# Fitting an antibody to a helical face of a spore coat protein

How do you grip a surface where oily and charged side chains sit side by side? Our target, a spore coat protein from Jeotgalibacillus, offers a mostly helical site with leucines and alanines scattered among acids and bases. A binder must cover the nonpolar patches, yet every charge it shields from water needs a partner.

Here is the target, possibly one domain of the full protein: MPQNQTLSTKDALYIEDMLAWNLLAAKKTHHAASACQLPALKAQLEACCQMHSQHYRQLSQFLSGTAQSSTTVQ

And here is the antibody Fv we start from: VH: QVQLQQSGPRLVRPSQTLSLTCAISGDTSTSRLITYSWIRQSPSRGLEWLGRTYFSPELPNDYAVSVKSRITVNPDTSRNQFTLQLNSVTPEDTALYYCARGGSLLIVLPGLFEYWGQGTLVTVSS VL: QSALTQPASVSGSPGQSITISCTGTSSDIGRYNEVSWYQQHPDKAPKVLLYEVSRRRSGVSSRFSGSKSGNTASLTISGLQAEDQADYHCSSETTGFEDVFGGGTKLTVL

The two are predicted to dock like this:
């Protein structure tokens, strides 16, 4: 996080787009892994799911901290 | 100021479909990551999350494994409401049903249930 | 048969501290920092106290704190007051995109 805790409205929308993309990718790779019968491919799909889930949660936690410490959004 | 108002029948016969509606008012948030869920509570099982919707065609609903074969949650953006359909009910589905909205503009976490409806006690009995 | 295990009841005297545990698995509490705690008074809907393990919702007293270690999350209430007498529920998101709750803990203030 930059030292400035103010997010512009445009920046907030971009961050929500990135959150939605990561969540969707995690859900899709989870479904694909659950249906996959090739062990090596299944393992790669599970790794992709974990990576996107981690990114989604890291960004969400950053926004939660920003909301808790500041309410100014520009 | 988000308010959730529940409606629907309080008595349902076994093998029928339980249908409940949750109307949303006072919500000015535009995040597509906000979720709306159905959660029920019984003395024997406590709180039990049933499913969620995102009001987004891009994000599929999630359902609890225990009810996945019988449940549908239907968003209705034009009426700002969402419904629960639970098919083939038995007396074990007797519970206090809540709708809940997750998150705020800057707290978009699945599983954070910040706003709750008033609750509807549904009895499944002959 | 709650997915998360909580003690059925705990008790304490005014001014004391108490801790309520919530134990899950590596597929829920142990995987992510997605643990929430709810307080429920009789005939009321649950009210969120904590989220993301230890973050307090706006307006919640600093007497409420949370932590986790491994597959177990904990809610601690310090300076116990009569108004704290209620049911307490924990929740977590699973790796399968489900939400799961504990069985609930009845807190009695003696």
């Amino acid at each position: 996080m930059p030292q400035n805790q103010t997010l512009s409205t445009k920046d907030a929308l971009y961050i929500e787009d990135m959150l939605a993309w990561n969540l969707l990718a995690a859900k899709k790779t989870h479904h694909a892994a659950s249906a996959c019968q090739l062990p090596a491919l299944k393992a790669q799909l599970e790794a992709c799911c974990q990576m996107h889930s981690q990114h989604y949660r890291q960004l969400s936690q950053f926004l939660s901290g920003t909301a808790q410490s500041s309410t100014t959004v520009q | 100021q988000v308010q959730l108002q529940q409606s629907g029948p309080r008595l349902v016969r076994p093998s029928q479909t339980l249908s409940l509606t949750c109307a949303i008012s006072g919500d000015t948030s535009t995040s597509r990551l906000i979720t709306y869920s159905w959660i029920r509570q019984s003395p024997s099982r406590g709180l039990e999350w049933l499913g969620r919707t995102y009001f987004s065609p891009e994000l599929p609903n999630d359902y609890a494994v225990s009810v996945k074969s019988r449940i549908t949650v239907n968003p209705d953006t034009s009426r700002n409401q969402f419904t629960l359909q639970l098919n083939s009910v038995t007396p074990e589905d007797t519970a206090l049903y809540y709708c809940a909205r997750g998150g705020s503009l800057l707290i978009v976490l699945p599983g954070l249930f910040e706003y709750w409806g008033q609750g509807t006690l549904v009895t499944v009995s002959s | 048969q709650s997915a998360l295990t909580q003690p059925a009841s705990v008790s304490g005297s005014p001014g004391q501290s108490i801790t309520i545990s919530c134990t899950g698995t590596s597929s829920d509490i142990g995987r992510y920092n997605e643990v929430s705690w709810y307080q429920q008074h009789p005939d009321k809907a649950p009210k969120v106290l904590l989220y993301e393990v230890s973050r307090r919702r706006s307006g919640v007293s600093s007497r409420f704190s949370g932590s986790k270690s491994g597959n177990t999350a904990s809610l601690t209430i310090s300076g116990l007051q009569a108004e704290d007498q209620a049911d307490y529920h924990c929740s977590s998101e699973t790796t399968g995109f489900e939400d799961v709750f504990g069985g609930g803990t009845k807190l009695t203030v003696l």

None of these antibodies has been made or tested, so every structure and outcome is a prediction. Numbering runs sequentially along each chain. I always label antibody residues heavy or light; the others belong to the target.

At the start, heavy Leu33, heavy Tyr54 and heavy Leu59 cover the target's nonpolar side chains from Leu19 to Leu24, flanked by salt bridges to Asp17 and Lys27. CDR-H3 runs from the target's Tyr56 toward Ala67, while the light chain surrounds Arg57 and reaches His30. Each candidate is built on the best design so far and compared with it.

## 1. Heavy 106 and heavy 107

With threonine in place of heavy Leu106 and leucine in place of heavy Ile107, the modelled interface is plausibly as stable as before. In CDR-H3, the threonine trades Ala67 for Val73, and its neighbor lets go of Ser64. Those contacts seem negotiable. We keep the starting design.

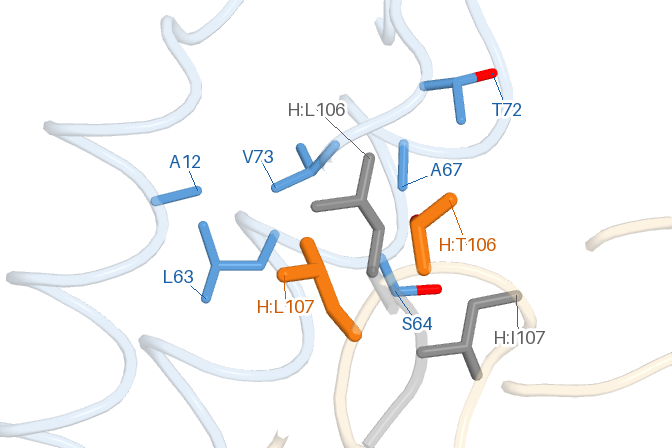
Threonine at heavy 106 and leucine at heavy 107 near Ser64, Ala67 and Val73, with old side chains gray, new ones orange and target residues blue. Dashes in these pictures mark polar contacts in a single prediction; only those that persist from model to model count as bonds in the text.

## 2. Heavy 31 and heavy 108

We evaluate arginine in place of heavy Ser31 and alanine in place of heavy Val108, which neither help nor hurt predicted binding. In CDR-H1, a hydrogen bond to Glu16 becomes a salt bridge, perhaps only repaying the cost of shedding water. The alanine preserves the bond to Tyr56, which comes from the binder's backbone. Neither change stays.

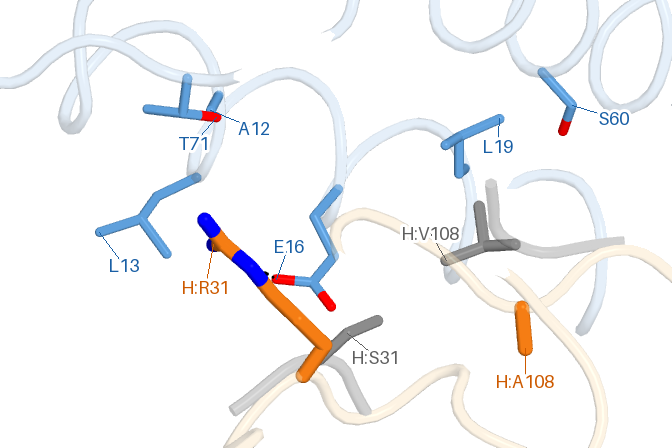
Arginine at heavy 31 and alanine at heavy 108, with Glu16, Leu19 and Ser60.

## 3. Heavy 106 and light 55

In the variant with isoleucine in place of heavy Leu106 and valine in place of light Arg55, predicted recognition is intact. Isoleucine rests on Ala67 as its isomer does. CDR-L2 loses the arginine's hydrogen bond to the Gln61 backbone, along with light Glu52's packing there, at little apparent cost. We stay with the original.

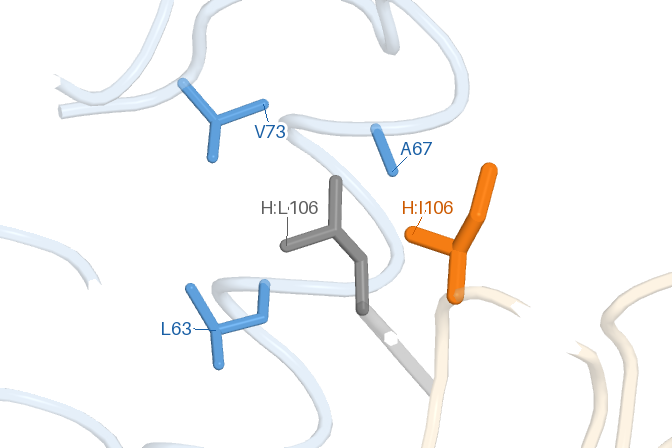
Isoleucine at heavy 106, with Leu63, Ala67 and Val73.

## 4. Heavy 106 and light 93

Modelling tyrosine in place of heavy Leu106 and serine in place of light Glu93 suggests better binding. The tyrosine still lies against Ala67, while the serine in CDR-L3 gives up a salt bridge to Arg57. Light Arg55 gains a hydrogen bond to Ser64, and light Glu52 leaves Gln61.

Why might losing a salt bridge be affordable? Light Glu34 already pairs with Arg57, so a second acid may be redundant. The broad ring may also pack better, but we cannot divide the credit. Both changes go forward.

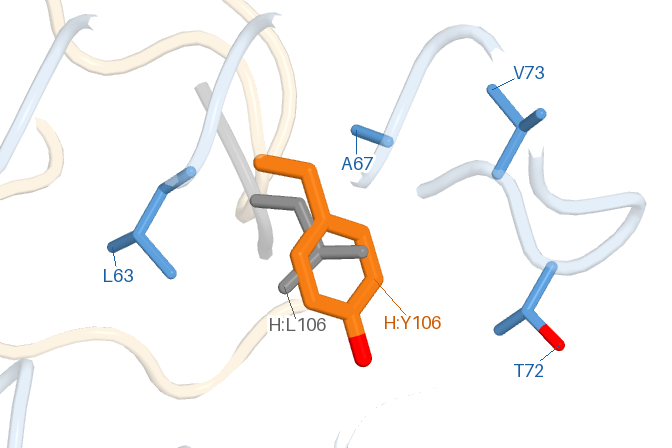
Tyrosine at heavy 106, with Leu63, Ala67 and Val73.

## 5. Heavy 32 and light 97

With tryptophan in place of heavy Arg32 and aspartate in place of light Phe97, the modelled interface is plausibly far less stable. Beforehand, the arginine pairs with Asp17, and the phenylalanine in CDR-L3 nestles among Leu23, Ala26, Lys27, His30 and Cys49. The variant cannot be placed reliably, so its contacts are unknown. Removing both a charge pair and a hydrophobic ring is presumably too much. We discard it.

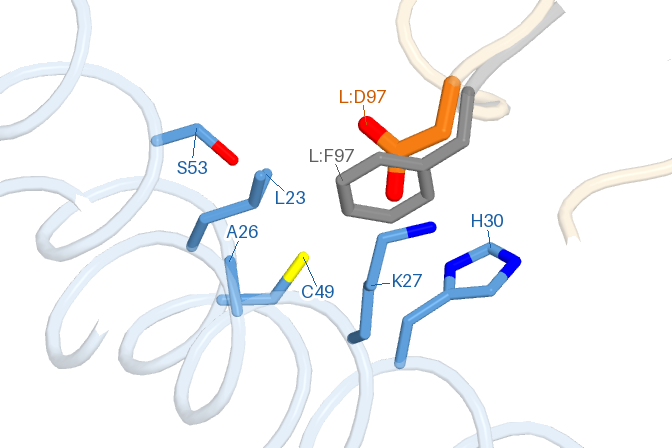
Aspartate at light 97, laid onto the earlier design's pose beside Ala26, Lys27 and His30.

## 6. Heavy 35 and heavy 108

Next we evaluate serine in place of heavy Thr35 and phenylalanine in place of heavy Val108, which leave predicted binding about level. Heavy 35 has no lasting target contact either way. The ring reaches Glu16, Leu19 and Leu63 while keeping the backbone bond to Tyr56. Perhaps covering an acid offsets the extra packing. Neither is retained.

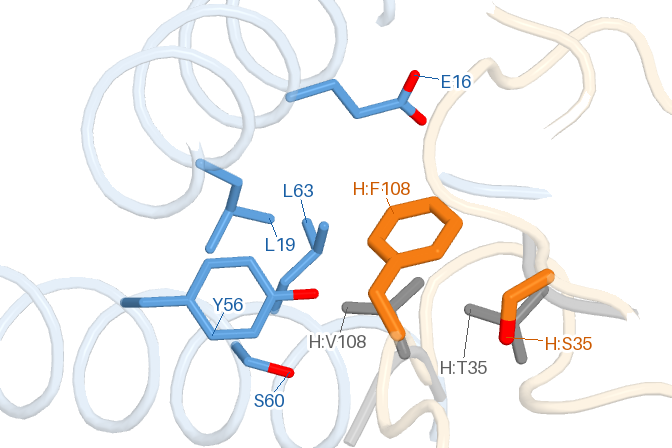
Phenylalanine at heavy 108 and serine at heavy 35, with Glu16, Leu19 and Leu63.

## 7. Light 55 and light 97

With valine in place of both light Arg55 and light Phe97, predicted recognition is far poorer. Hydrogen bonds to Ser64 and Gln68 disappear, as does the ring's packing, and the antibody shifts on the target. Candidate 3 tolerates valine at light 55 in a different background, so suspicion falls on light 97, where valine may be too short. We drop both.

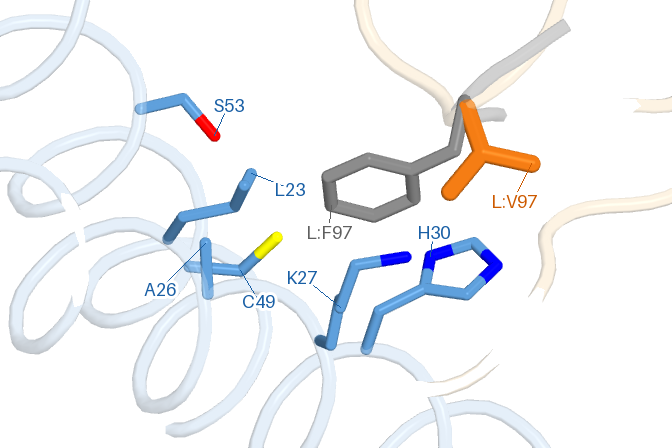
Valine at light 97, with Ala26, His30 and Cys49.

## 8. Heavy 104 and light 51

Modelling glutamine in place of heavy Ser104 and threonine in place of light Tyr51 suggests unchanged binding. Either residue at heavy 104 only grazes the target's C-terminal end. The framework tyrosine's hydrogen bond to Gln68 goes, as does heavy Val108's to Tyr56, so neither looks indispensable. The best design so far stands.

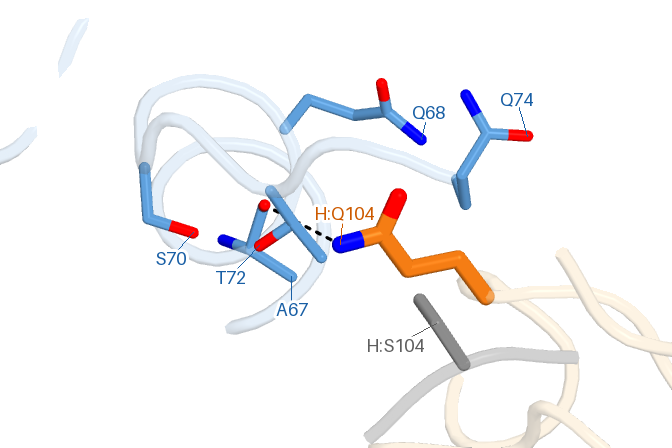
Glutamine at heavy 104, with Gln68, Thr72 and Gln74.

## 9. Heavy 36 and light 34

With arginine in place of heavy Tyr36 and aspartate in place of light Glu34, the modelled interface is plausibly more stable. Heavy 36 holds no steady contact before or after, and the shorter acid in CDR-L1 still pairs with Arg57. Meanwhile, light Tyr32 gains Ser53, and light Glu52 packs and hydrogen bonds with Gln61. Aspartate may let the light chain settle closer, though the arginine could act indirectly. We keep both.

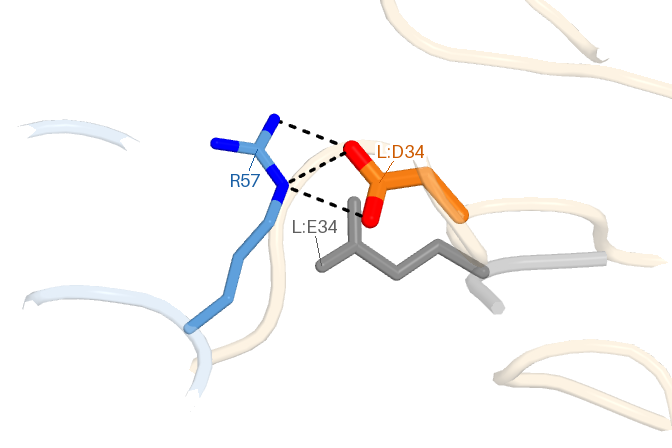
Aspartate at light 34, with Arg57.

## 10. Heavy 105 and light 97

We evaluate aspartate in place of heavy Leu105 and tyrosine in place of light Phe97, which hurt predicted binding badly. The tyrosine adds hydrogen bonds to Ser53 and the Ala26 backbone but loses Cys49. Heavy 105 makes no persistent contact in either form. Burying a hydroxyl may cost more than those bonds return, or the new charge may disturb CDR-H3. Both are set aside.

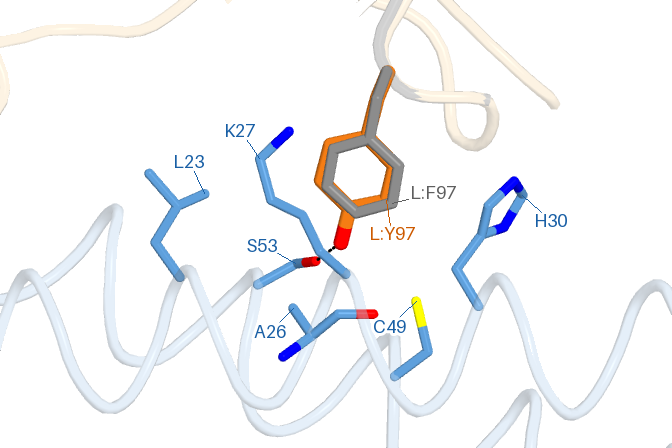
Tyrosine at light 97, with Ala26, Cys49 and Ser53.

## 11. Light 51 and light 96

In the variant with glutamine in place of light Tyr51 and leucine in place of light Gly96, predicted recognition is poorer. The glutamine loses a faint touch on Gln68. Where glycine merely brushes His30, leucine meets Leu23, Ser53, Tyr56 and Arg57. But heavy Leu33 loses Tyr56, light Tyr32 loses Ser53, and light Arg31 loses Gln50. The added bulk may displace its neighbors. We take neither.

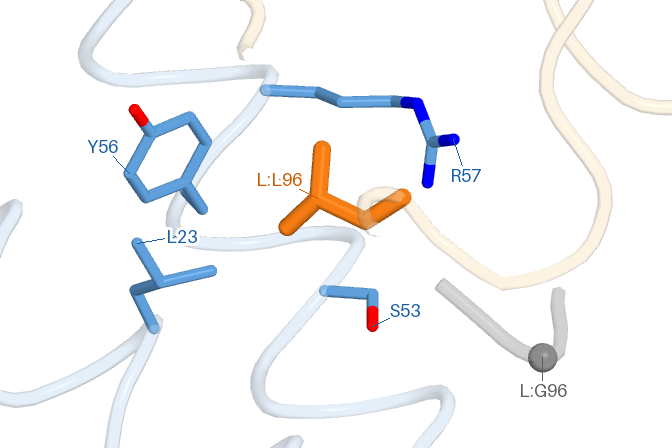
Leucine at light 96 near Ser53, Tyr56 and Arg57, with the old binder laid onto the new pose.

## 12. Heavy 109 and heavy 114

Modelling valine in place of heavy Leu109 and leucine in place of heavy Glu114 suggests better binding. Direct contacts don't explain it: heavy 109 gives up Ser60, and neither new residue steadily touches the target. Elsewhere, heavy Tyr106 reaches Leu7, light Glu52 moves its hydrogen bond from Gln61 to Ser64, and light Arg55 bonds to the Gln61 backbone. Perhaps CDR-H3 settles differently. Both changes carry forward.

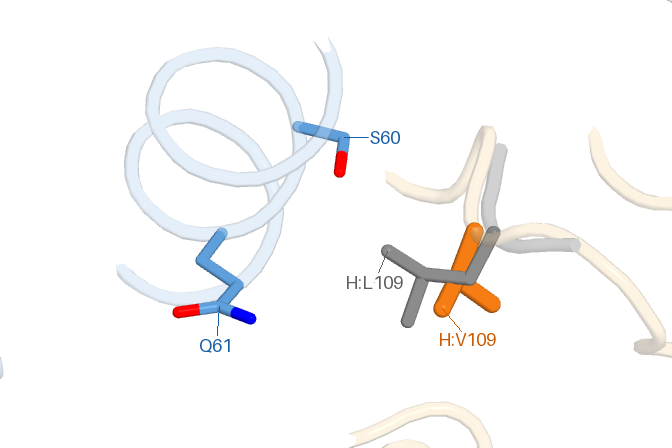
Valine at heavy 109, with Ser60 and Gln61.

## 13. Heavy 110 and light 97

With leucine in place of heavy Pro110 and asparagine in place of light Phe97, the modelled interface is plausibly much less stable. The leucine keeps Tyr56 but loses Arg57, and the small, polar asparagine only skims Lys27 and His30. Lost ring packing, a looser CDR-H3 without proline, or both may outweigh a new hydrogen bond from light Ser93 to Arg57. Neither change survives.

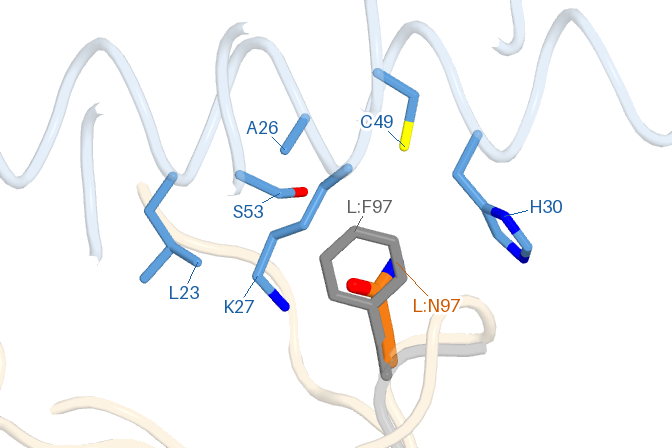
Asparagine at light 97, with Lys27, His30 and Cys49.

## 14. Heavy 106 and light 32

We evaluate lysine in place of heavy Tyr106 and glutamine in place of light Tyr32, which sharply weaken predicted binding. Heavy 106 loses both Leu7 and its backbone-to-backbone hydrogen bond with Ser64. Light 32 holds Arg57 but releases Ser53. Flexible polar chains may be poor substitutes for flat rings here, so the tyrosines stay.

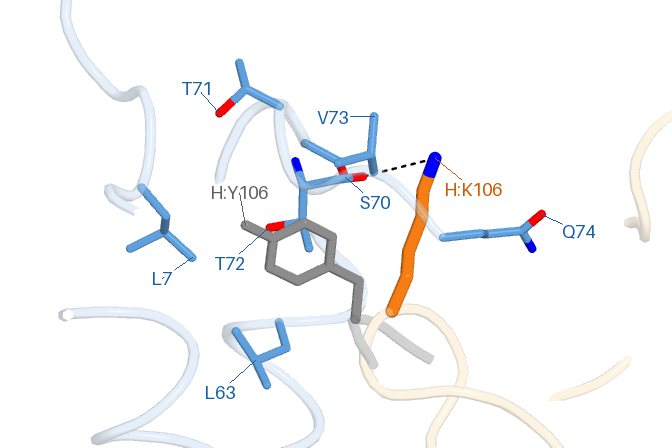
Lysine at heavy 106, with Leu7, Leu63 and Gln74.

## 15. Heavy 106 and light 34

With leucine in place of heavy Tyr106 and glutamate in place of light Asp34, both starting residues, predicted recognition is poorer. Leucine misses Leu7 and the backbone bond to Ser64. Glutamate keeps the salt bridge, but light Tyr32 slips off Ser53 and heavy Pro110 off Arg57. That fits our readings of candidates 4 and 9, without isolating either position. We decline both.

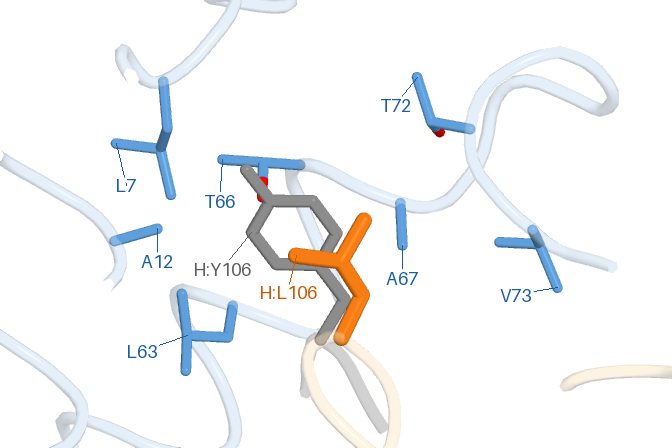
Leucine at heavy 106, with Leu7, Leu63 and Ala67.

## 16. Light 34 and light 97

Modelling glutamine in place of light Asp34 and methionine in place of light Phe97 suggests far poorer binding. Neutral glutamine touches Arg57 but cannot form a salt bridge. Methionine covers Ala26, Lys27 and His30 yet misses Cys49, and heavy Tyr106 loses Leu7. The missing charge and the missing ring could each contribute. We keep neither.

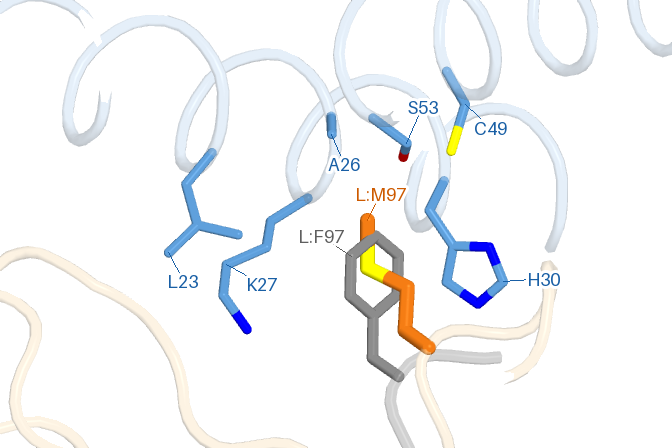
Methionine at light 97, with Ala26, His30 and Cys49.

## 17. Heavy 32 and light 97

With leucine in place of heavy Arg32 and tryptophan in place of light Phe97, the modelled interface is plausibly far less stable. Leucine forfeits the Asp17 salt bridge and a backbone hydrogen bond to Glu16. The larger ring reaches Ser53, Tyr56 and Arg57 but abandons Lys27, His30 and Cys49, so it may not fit phenylalanine's niche. Either change could be responsible, and both are dropped.

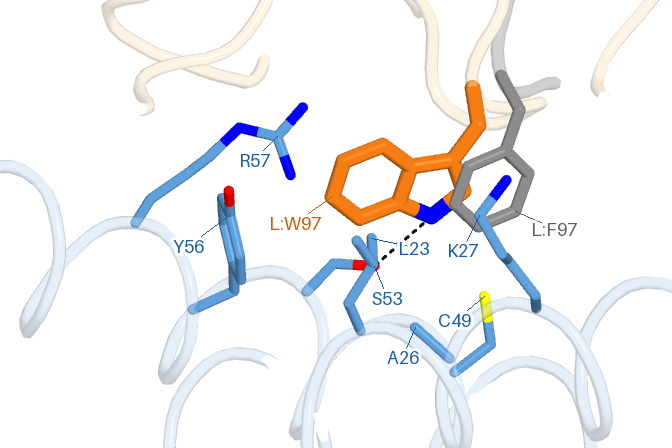
Tryptophan at light 97, with Ala26, Ser53 and Tyr56.

## What this target wants

The best design overall is candidate 12, predicted to bind far better than the start, with a confidently modelled interface. It carries the paired changes from candidates 4, 9 and 12.

Here is its sequence: VH: QVQLQQSGPRLVRPSQTLSLTCAISGDTSTSRLITRSWIRQSPSRGLEWLGRTYFSPELPNDYAVSVKSRITVNPDTSRNQFTLQLNSVTPEDTALYYCARGGSLYIVVPGLFLYWGQGTLVTVSS VL: QSALTQPASVSGSPGQSITISCTGTSSDIGRYNDVSWYQQHPDKAPKVLLYEVSRRRSGVSSRFSGSKSGNTASLTISGLQAEDQADYHCSSSTTGFEDVFGGGTKLTVL

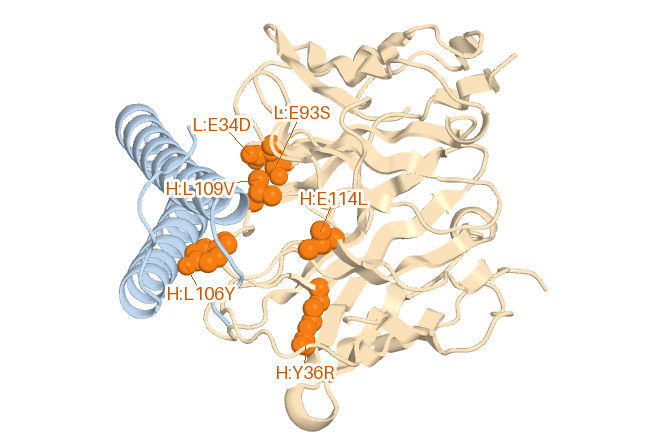
The final complex, with the target pale blue, the binder pale orange and side chains that differ from the start as orange spheres.

So what do the predictions favor? First, phenylalanine at light 97, against Ala26, Lys27, His30 and Cys49. Every candidate replacing it fares far worse, although each carries a second change. They also favor tyrosines at heavy 106, reaching Leu7, and at light 32, across Ser53 and Arg57.

Second, they favor matched charges: arginine at heavy 32 for Asp17, and an acid, preferably aspartate, at light 34 for Arg57. Heavy Asp62's pairing with Lys27 and the cover from heavy Leu33, heavy Tyr54 and heavy Leu59 persist, though no candidate varies them.

Third, they favor keeping glycine at light 96 and proline at heavy 110, while heavy 108 accepts small or large nonpolar side chains. On this computed evidence, avoid trading the contacting rings for flexible polar chains, leaving Asp17 or Arg57 without a countercharge, and adding bulk that wins contacts at its neighbors' expense.